# Designing a minibinder for PaREP2b

The target is PaREP2b from Pyrobaculum: MAGFIKAVAKINRARGLPKPQRYGLYLEAFVEWLSSIAPRGSAFRVEYEICGGSGSCIDTIHGAVKWAVDRGLVVGVVKLASGWLIPTSQLPSLKAAVLMYKAVVEGEGKLGVKRRGERRAKPPST

The starting minibinder is: MSKEERREVFEMYISSQVESFGLEEALRNLERYKEFFEGFFPSEEDLDEAYERAKKELEERLARR

Co-folded model of the target and the binder:
């Protein structure tokens, strides 16, 4: 059974859940997808097929990747017209960044830009 | 996510950077990696402990090279 199928099932289960849990499941499913790909080349493209056309799923995953790239947690990335080309060596860094982002989305952590008592305002929203 | 799982995520990140750029470069950036993970651990002390553990390990590996 491929991790793709497992990720899709998890995203389908998320539909009835409140936003923090729902978005958390989207990100968890993305980590499962990342763990299932075996990139053959020096780089891989971020794909959204596990979302099955769900806009909120796509936006959530895109926001996590964008956050990781913008902060420099994942390096050597090529921005494409419709996505990201990421060095294969950075795959575990991306997984770590997405898990960190998931913790914030679920209310279990803070993504540190500001420590003045402010909540981070902009996890991706639908 | 437990404290141990959060430490494992931090260690995975560092290992990826070592693989990508080598031990010397990862050590030079280790404090920046620590900054990325601010707010991820239950306390600043937990992050400090994870950081010091990782630093010691990388320094030992570099010395063995």
């Amino acid at each position: 059974m491929a991790g793709f199928i497992k990720a899709v099932a998890k995203i389908n289960r998320a539909r009835g859940l409140p936003k923090p849990q729902r978005y958390g499941l989207y990100l968890e499913a993305f980590v499962e997808w990342l763990s299932s790909i075996a990139p053959r080349g020096s780089a891989f493209r971020v794909e959204y097929e596990i979302c099955g056309g769900s806009g909120s799923c796509i936006d959530t995953i895109h926001g996590a990747v964008k956050w990781a790239v913008d902060r420099g947690l994942v390096v050597g990335v090529v921005k494409l017209a419709s996505g990201w080309l990421i060095p294969t060596s950075q795959l575990p860094s991306l997984k770590a960044a997405v898990l960190m982002y998931k913790a914030v989305v679920e209310g279990e952590g803070k993504l540190g830009v500001k420590r003045r008592g402010e909540r981070r305002a902009k996890p991706p929203s639908t | 996510m437990s404290k141990e799982e959060r430490r494992e995520v931090f260690e995975m990140y560092i290992s990826s950077q070592v693989e990508s750029f080598g031990l010397e470069e990862a050590l030079r950036n280790l404090e920046r990696y620590k900054e990325f993970f601010e707010g991820f651990f239950p306390s600043e002390e937990d992050l400090d402990e994870a950081y010091e553990r990782a630093k010691k390990e990388l320094e030992e590996r570099l010395a063995r090279r």

All structures and effects on binding described here are computed predictions, not laboratory measurements.

## The two binder helices and the N-terminus

Trial 1 substitutes F to L at position 36, in the binder's second helix, where the ring rests against target L73. With leucine, the binder's predicted affinity stays about where it was. L36 still reaches L73, suggesting that this contact needs no aromatic ring. The starting design remains the running best.

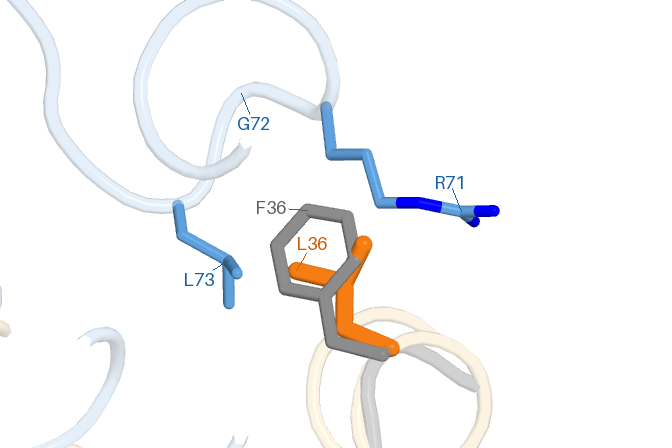
F to L at position 36 beside target R71, G72 and L73, with the old side chain gray, the new one orange and target residues blue. These views use one predicted model apiece and draw its polar contacts as dashes; the description keeps to bonds found in a majority of the models.

Trial 2 changes R to D at position 6 in the first helix. The arginine forms a salt bridge with target E108 and hydrogen-bonds to its backbone. With aspartate built in, the target is expected to find the binder a far looser partner. No reliable complex emerges, plausibly because an attraction has become a repulsion between negative charges.

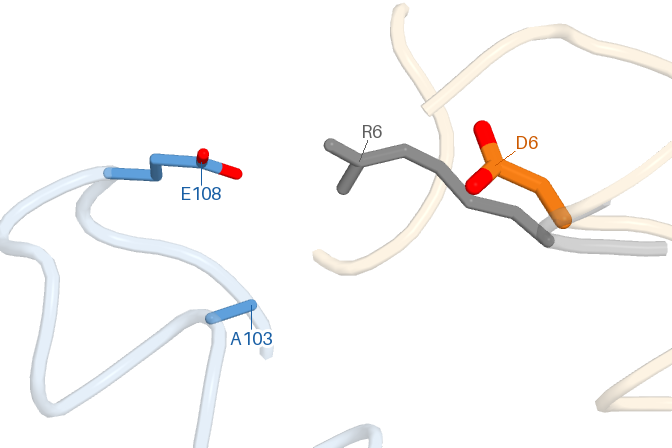
R to D at position 6, with target A103 and E108.

Trial 3 substitutes Y to Q at position 13. This first-helix tyrosine lies against target L73, S93 and A96 and hydrogen-bonds to the L73 backbone. The variant's modelled grip is far looser than before, and its placement is uncertain. Glutamine can form hydrogen bonds, but probably cannot replace the ring's reach and broad surface.

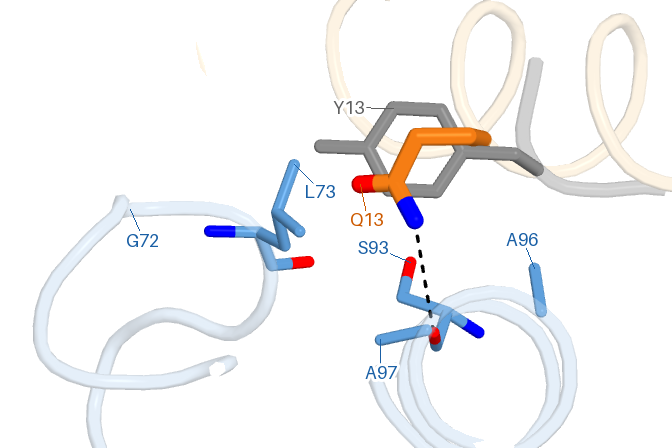
Y to Q at position 13, with target L73, S93 and A96.

Trial 4 changes F to H at position 21, where the first helix touches target V75. The substitution is expected to lower affinity sharply. The binder has no dependable position on the target, perhaps because a polar ring is a poor neighbor for valine.

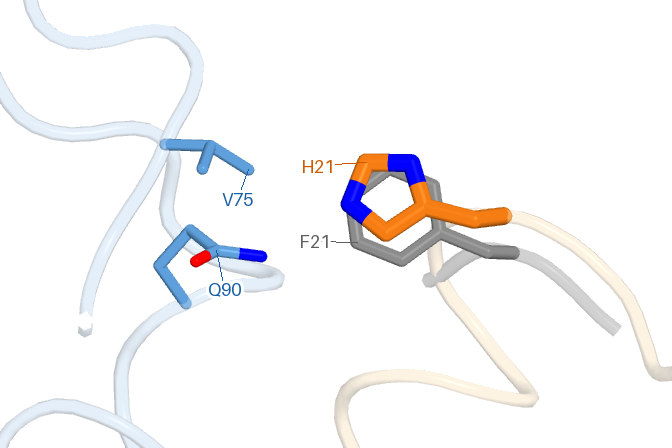
F to H at position 21, with target V75 and Q90.

Trial 5 substitutes M to H at position 1. The terminal methionine leans on target L99, while its backbone hydrogen-bonds to target E108. With histidine, predicted affinity falls steeply. The docking becomes unreliable, and a likely reason is the loss of a flexible, nonpolar chain that can settle against leucine.

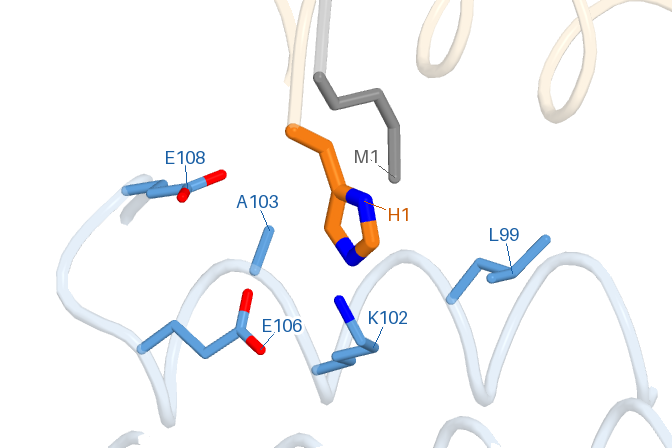
M to H at position 1, overlaid on the earlier design's pose, with target L99, A103 and E108.

## Along the first helix

Trial 6 changes V to P at position 9, whose valine contacts target A96 and L99. The target is predicted to find this binder a much looser partner. No trustworthy arrangement appears. Proline lacks the backbone NH used in helical hydrogen bonding, so it probably distorts the first helix.

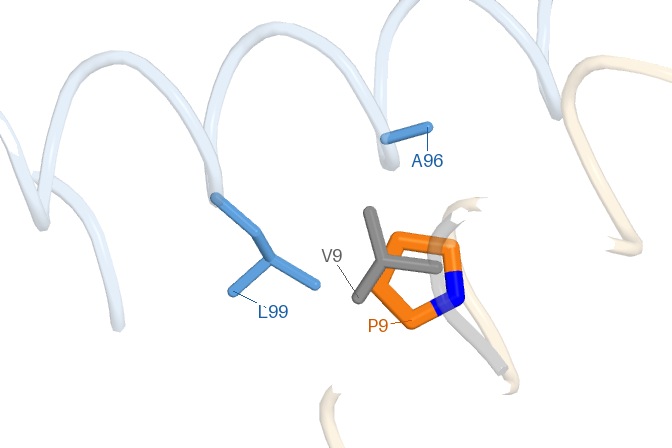
V to P at position 9, with target A96 and L99.

Trial 7 substitutes M to Y at position 12, where methionine lies along target P92 and K95. The variant's computed grip is far looser. Its contacts cannot be read reliably, but a wide, rigid ring may not fit where a slender chain does.

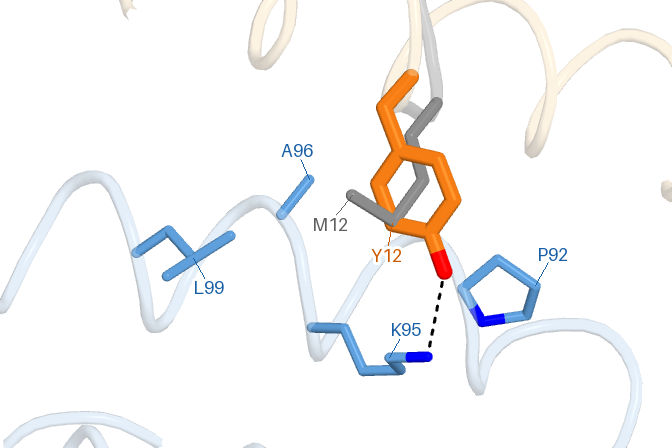
M to Y at position 12, with target P92, K95, A96 and L99.

Trial 8 changes S to N at position 20. The serine hydrogen-bonds to target S89 and Q90, and to the S89 backbone. Asparagine is expected to lower affinity. It touches S89 and keeps the backbone bond, but loses the bonds to the side chains. Binder M12 also loses target K95, and binder S16 loses its bond to the S89 backbone. The longer amide seems a poor geometric match for this polar patch.

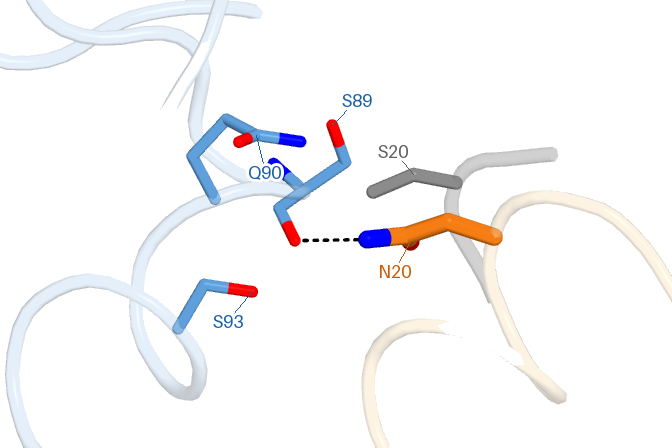
S to N at position 20, with target S89, Q90 and S93.

Trial 9, still on the starting design, substitutes V to T at position 9, against target A96 and L99. With threonine, predicted affinity rises, and this becomes the running best. T9 touches the same residues, so the contacts do not explain the gain. Its branched, valine-like shape probably preserves the fit.

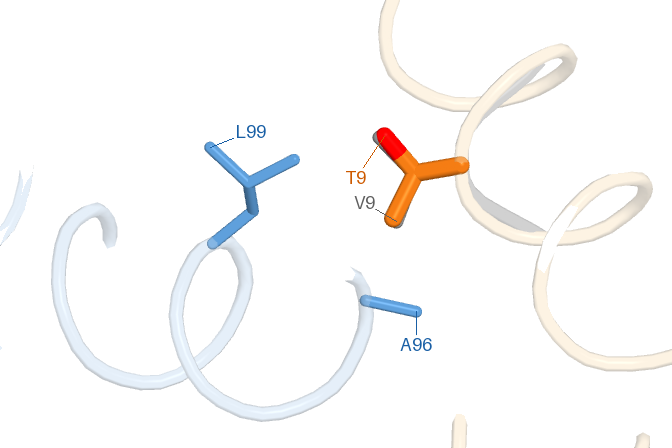
V to T at position 9, with target A96 and L99.

Trial 10 changes S to T at position 20, which in the running best hydrogen-bonds to target S89 and Q90. The target is expected to find this binder a tighter partner, and T20 is carried forward with T9. The bonds persist. Unlike asparagine, threonine keeps a hydroxyl at serine's reach, and its methyl group may help hold that hydroxyl in place.

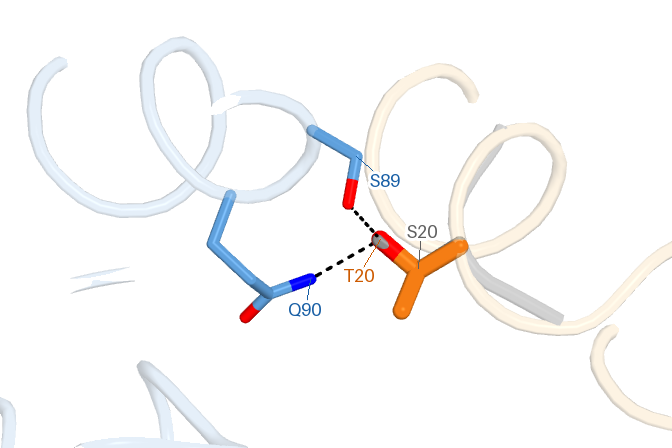
S to T at position 20, with target S89 and Q90.

## Facing the target's helical surface

Trial 11 substitutes F to W at position 37, where the second helix presses against target M100. The variant's modelled grip is much looser than before. No convincing complex forms, possibly because the larger ring crowds a space that suits phenylalanine.

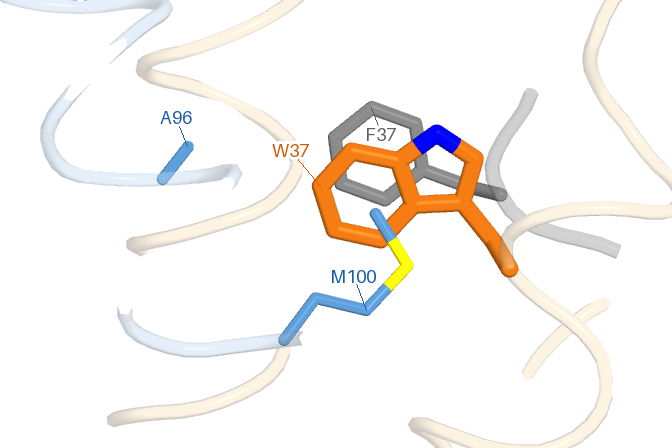
F to W at position 37, with target A96 and M100.

Trial 12 changes S to G at position 16 in the first helix. The serine contacts target P92 and S93, hydrogen-bonding to the S93 side chain and the backbones of S89 and S93. Glycine is expected to raise affinity, and it joins T9 and T20 in the running best.

G16 itself only grazes the target, but the backbones of binder Y13 and Q17 gain hydrogen bonds to target S93. Removing the side chain may let the surfaces settle closer together. Even a residue with good contacts can apparently obstruct its neighbors.

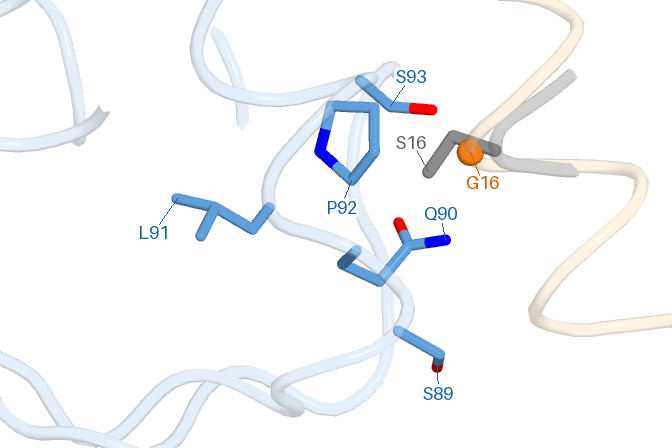
S to G at position 16, with target S89, Q90, P92 and S93.

## The binder loop and first helix

Trial 13 substitutes E to D at position 38, a loop residue that brushes target K110 and L111. With aspartate, predicted affinity stays roughly level, and the substitution is not kept. D38 skims target K114, and binder R6 loses its salt bridge to target E108. That tolerated loss hints that aspartate at position 6 does more harm than simply removing the bridge.

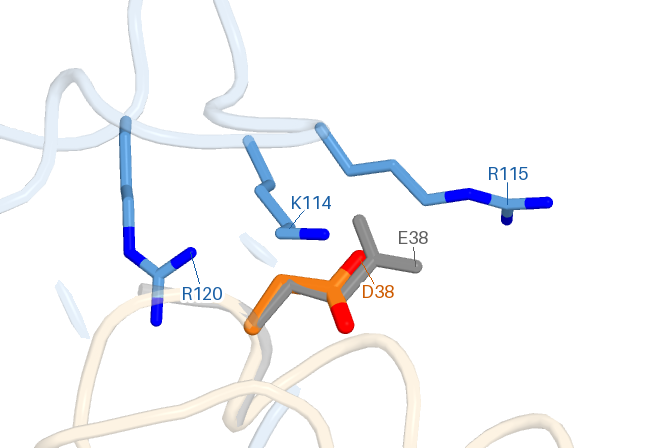
E to D at position 38, with target K114, R115 and R120.

Trial 14 changes T to K at position 9, where threonine meets target A96 and L99. The target is predicted to find this binder a far looser partner, so T9 stays. The binder cannot be placed with any certainty. A long, charged chain likely fits badly in a compact, nonpolar site that accepts valine and threonine.

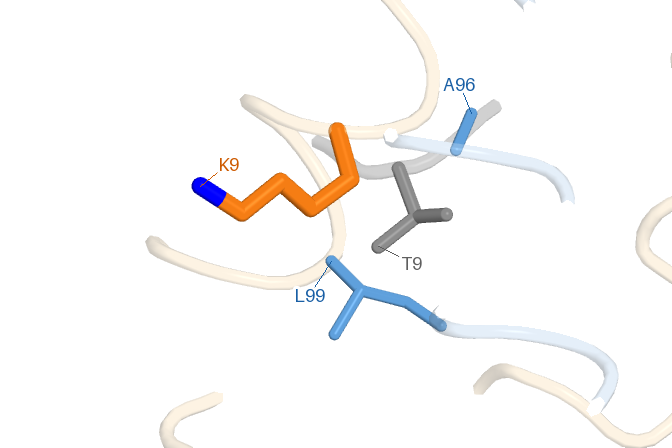
T to K at position 9, with target A96 and L99.

Trial 15 substitutes E to G at position 19, a first-helix residue resting on target S89. The variant's computed grip is about the same, leaving the running best unchanged. Glycine hardly reaches S89, so the glutamate's contact appears to contribute little.

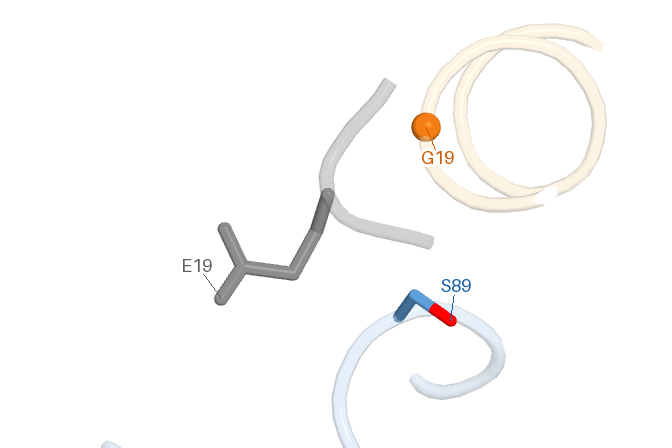
E to G at position 19, with target S89.

## Around the target loop from G72 to V75

Trial 16 repeats F to L at position 36 on the current running best, where the ring touches target G72 and L73. Leucine is expected to leave affinity essentially intact and is not adopted. It keeps only the L73 contact, suggesting that touching G72 is optional.

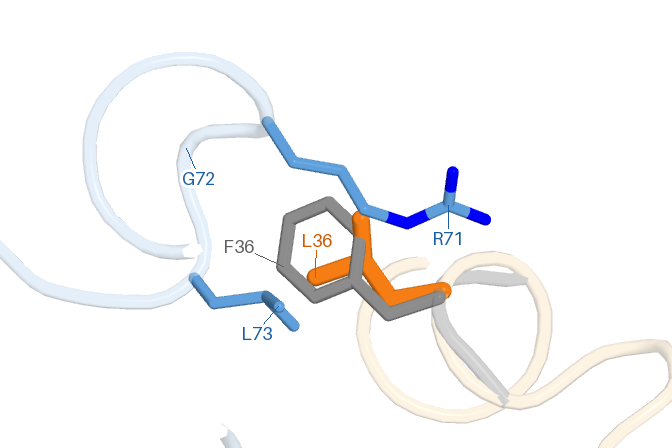
F to L at position 36, with target R71, G72 and L73.

Trial 17 changes F to H at position 36, replacing the same ring beside target G72 and L73. With histidine, predicted affinity holds about steady, and F36 stays. H36 also reaches L73. This site appears to tolerate changes in both shape and polarity.

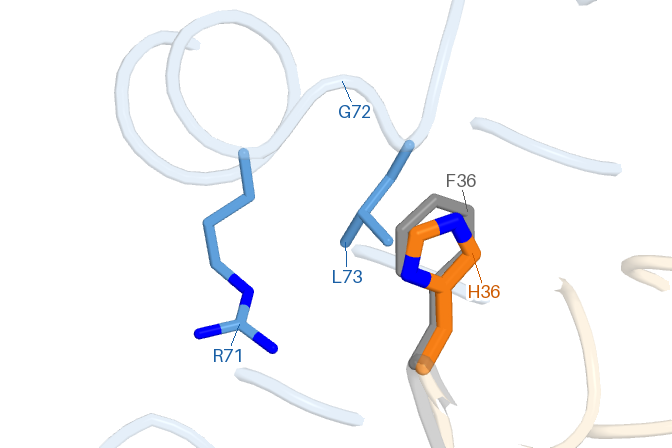
F to H at position 36, with target R71, G72 and L73.

Trial 18 substitutes R to H at position 32, a second-helix residue in glancing contact with target G72. The target is expected to find the binder a largely unchanged partner, and R32 is retained. H32 makes no lasting contact, and binder M1 slips away from target L99. Position 32 is probably peripheral, and losing the L99 contact may not alone explain the result for histidine at position 1.

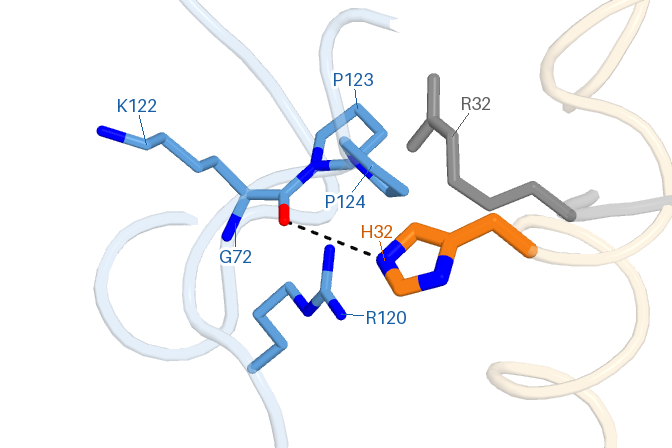
R to H at position 32, with target G72, R120 and K122.

Trial 19 changes F to M at position 21, where the ring meets target V75. The variant's modelled grip is neither clearly tighter nor looser, so F21 remains. M21 has no consistent target contact, but binder Q17 gains hydrogen bonds to target Q90 and the L73 backbone, and the binder's G16 backbone bonds to Q90. These may offset the lost contact. Histidine's poorer result could reflect its polarity, although that trial uses the starting design.

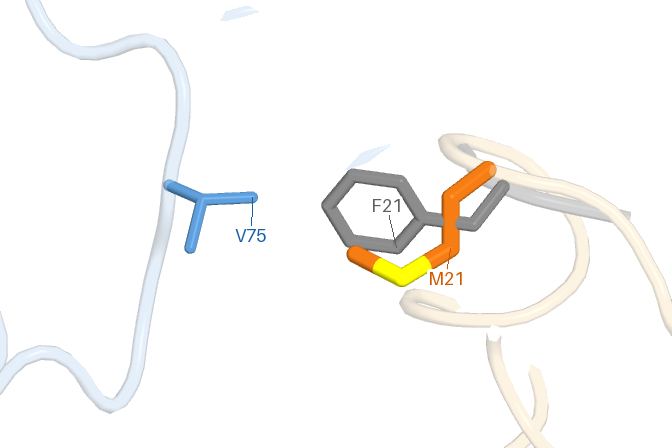
F to M at position 21, with target V75.

## The whole interface

The best design overall is: MSKEERRETFEMYISGQVETFGLEEALRNLERYKEFFEGFFPSEEDLDEAYERAKKELEERLARR

It combines V to T at position 9, S to G at position 16 and S to T at position 20, and is predicted to bind far better than the start, with a confidently modelled interface.

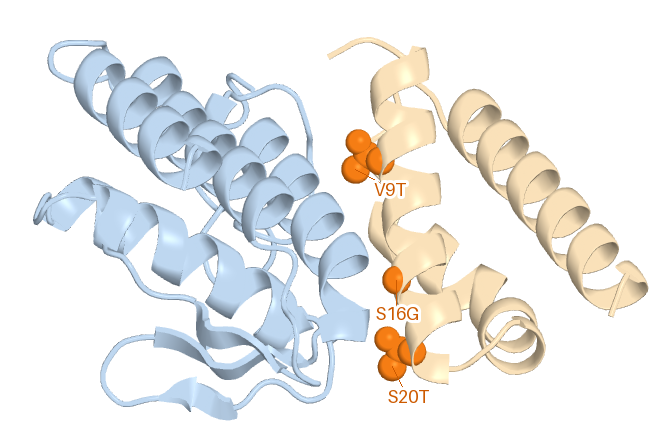
The final complex, with the target pale blue, the binder pale orange and side chains that differ from the start as orange spheres.

The predictions favor a close-fitting first helix: compact threonine at position 9 against target A96 and L99, flexible M12 along target P92 and K95, and aromatic Y13 across target L73, S93 and A96. They prefer glycine at position 16, apparently making room near target S93, and a short hydroxyl side chain at position 20, best supplied by threonine, for target S89 and Q90.

Around this core, they favor binder M1 near target L99, positive R6 near target E108, a nonpolar residue at position 21, and F37 against target M100. Binder Q17, G39 and F40 also make contacts but are untested, while positions 19, 32, 36 and 38 tolerate the substitutions tried.

The predictions argue against proline or lysine at position 9, negative charge at 6, bulkier aromatic replacements at 12 and 37, amides at 13 and 20, and histidine at 1 and 21.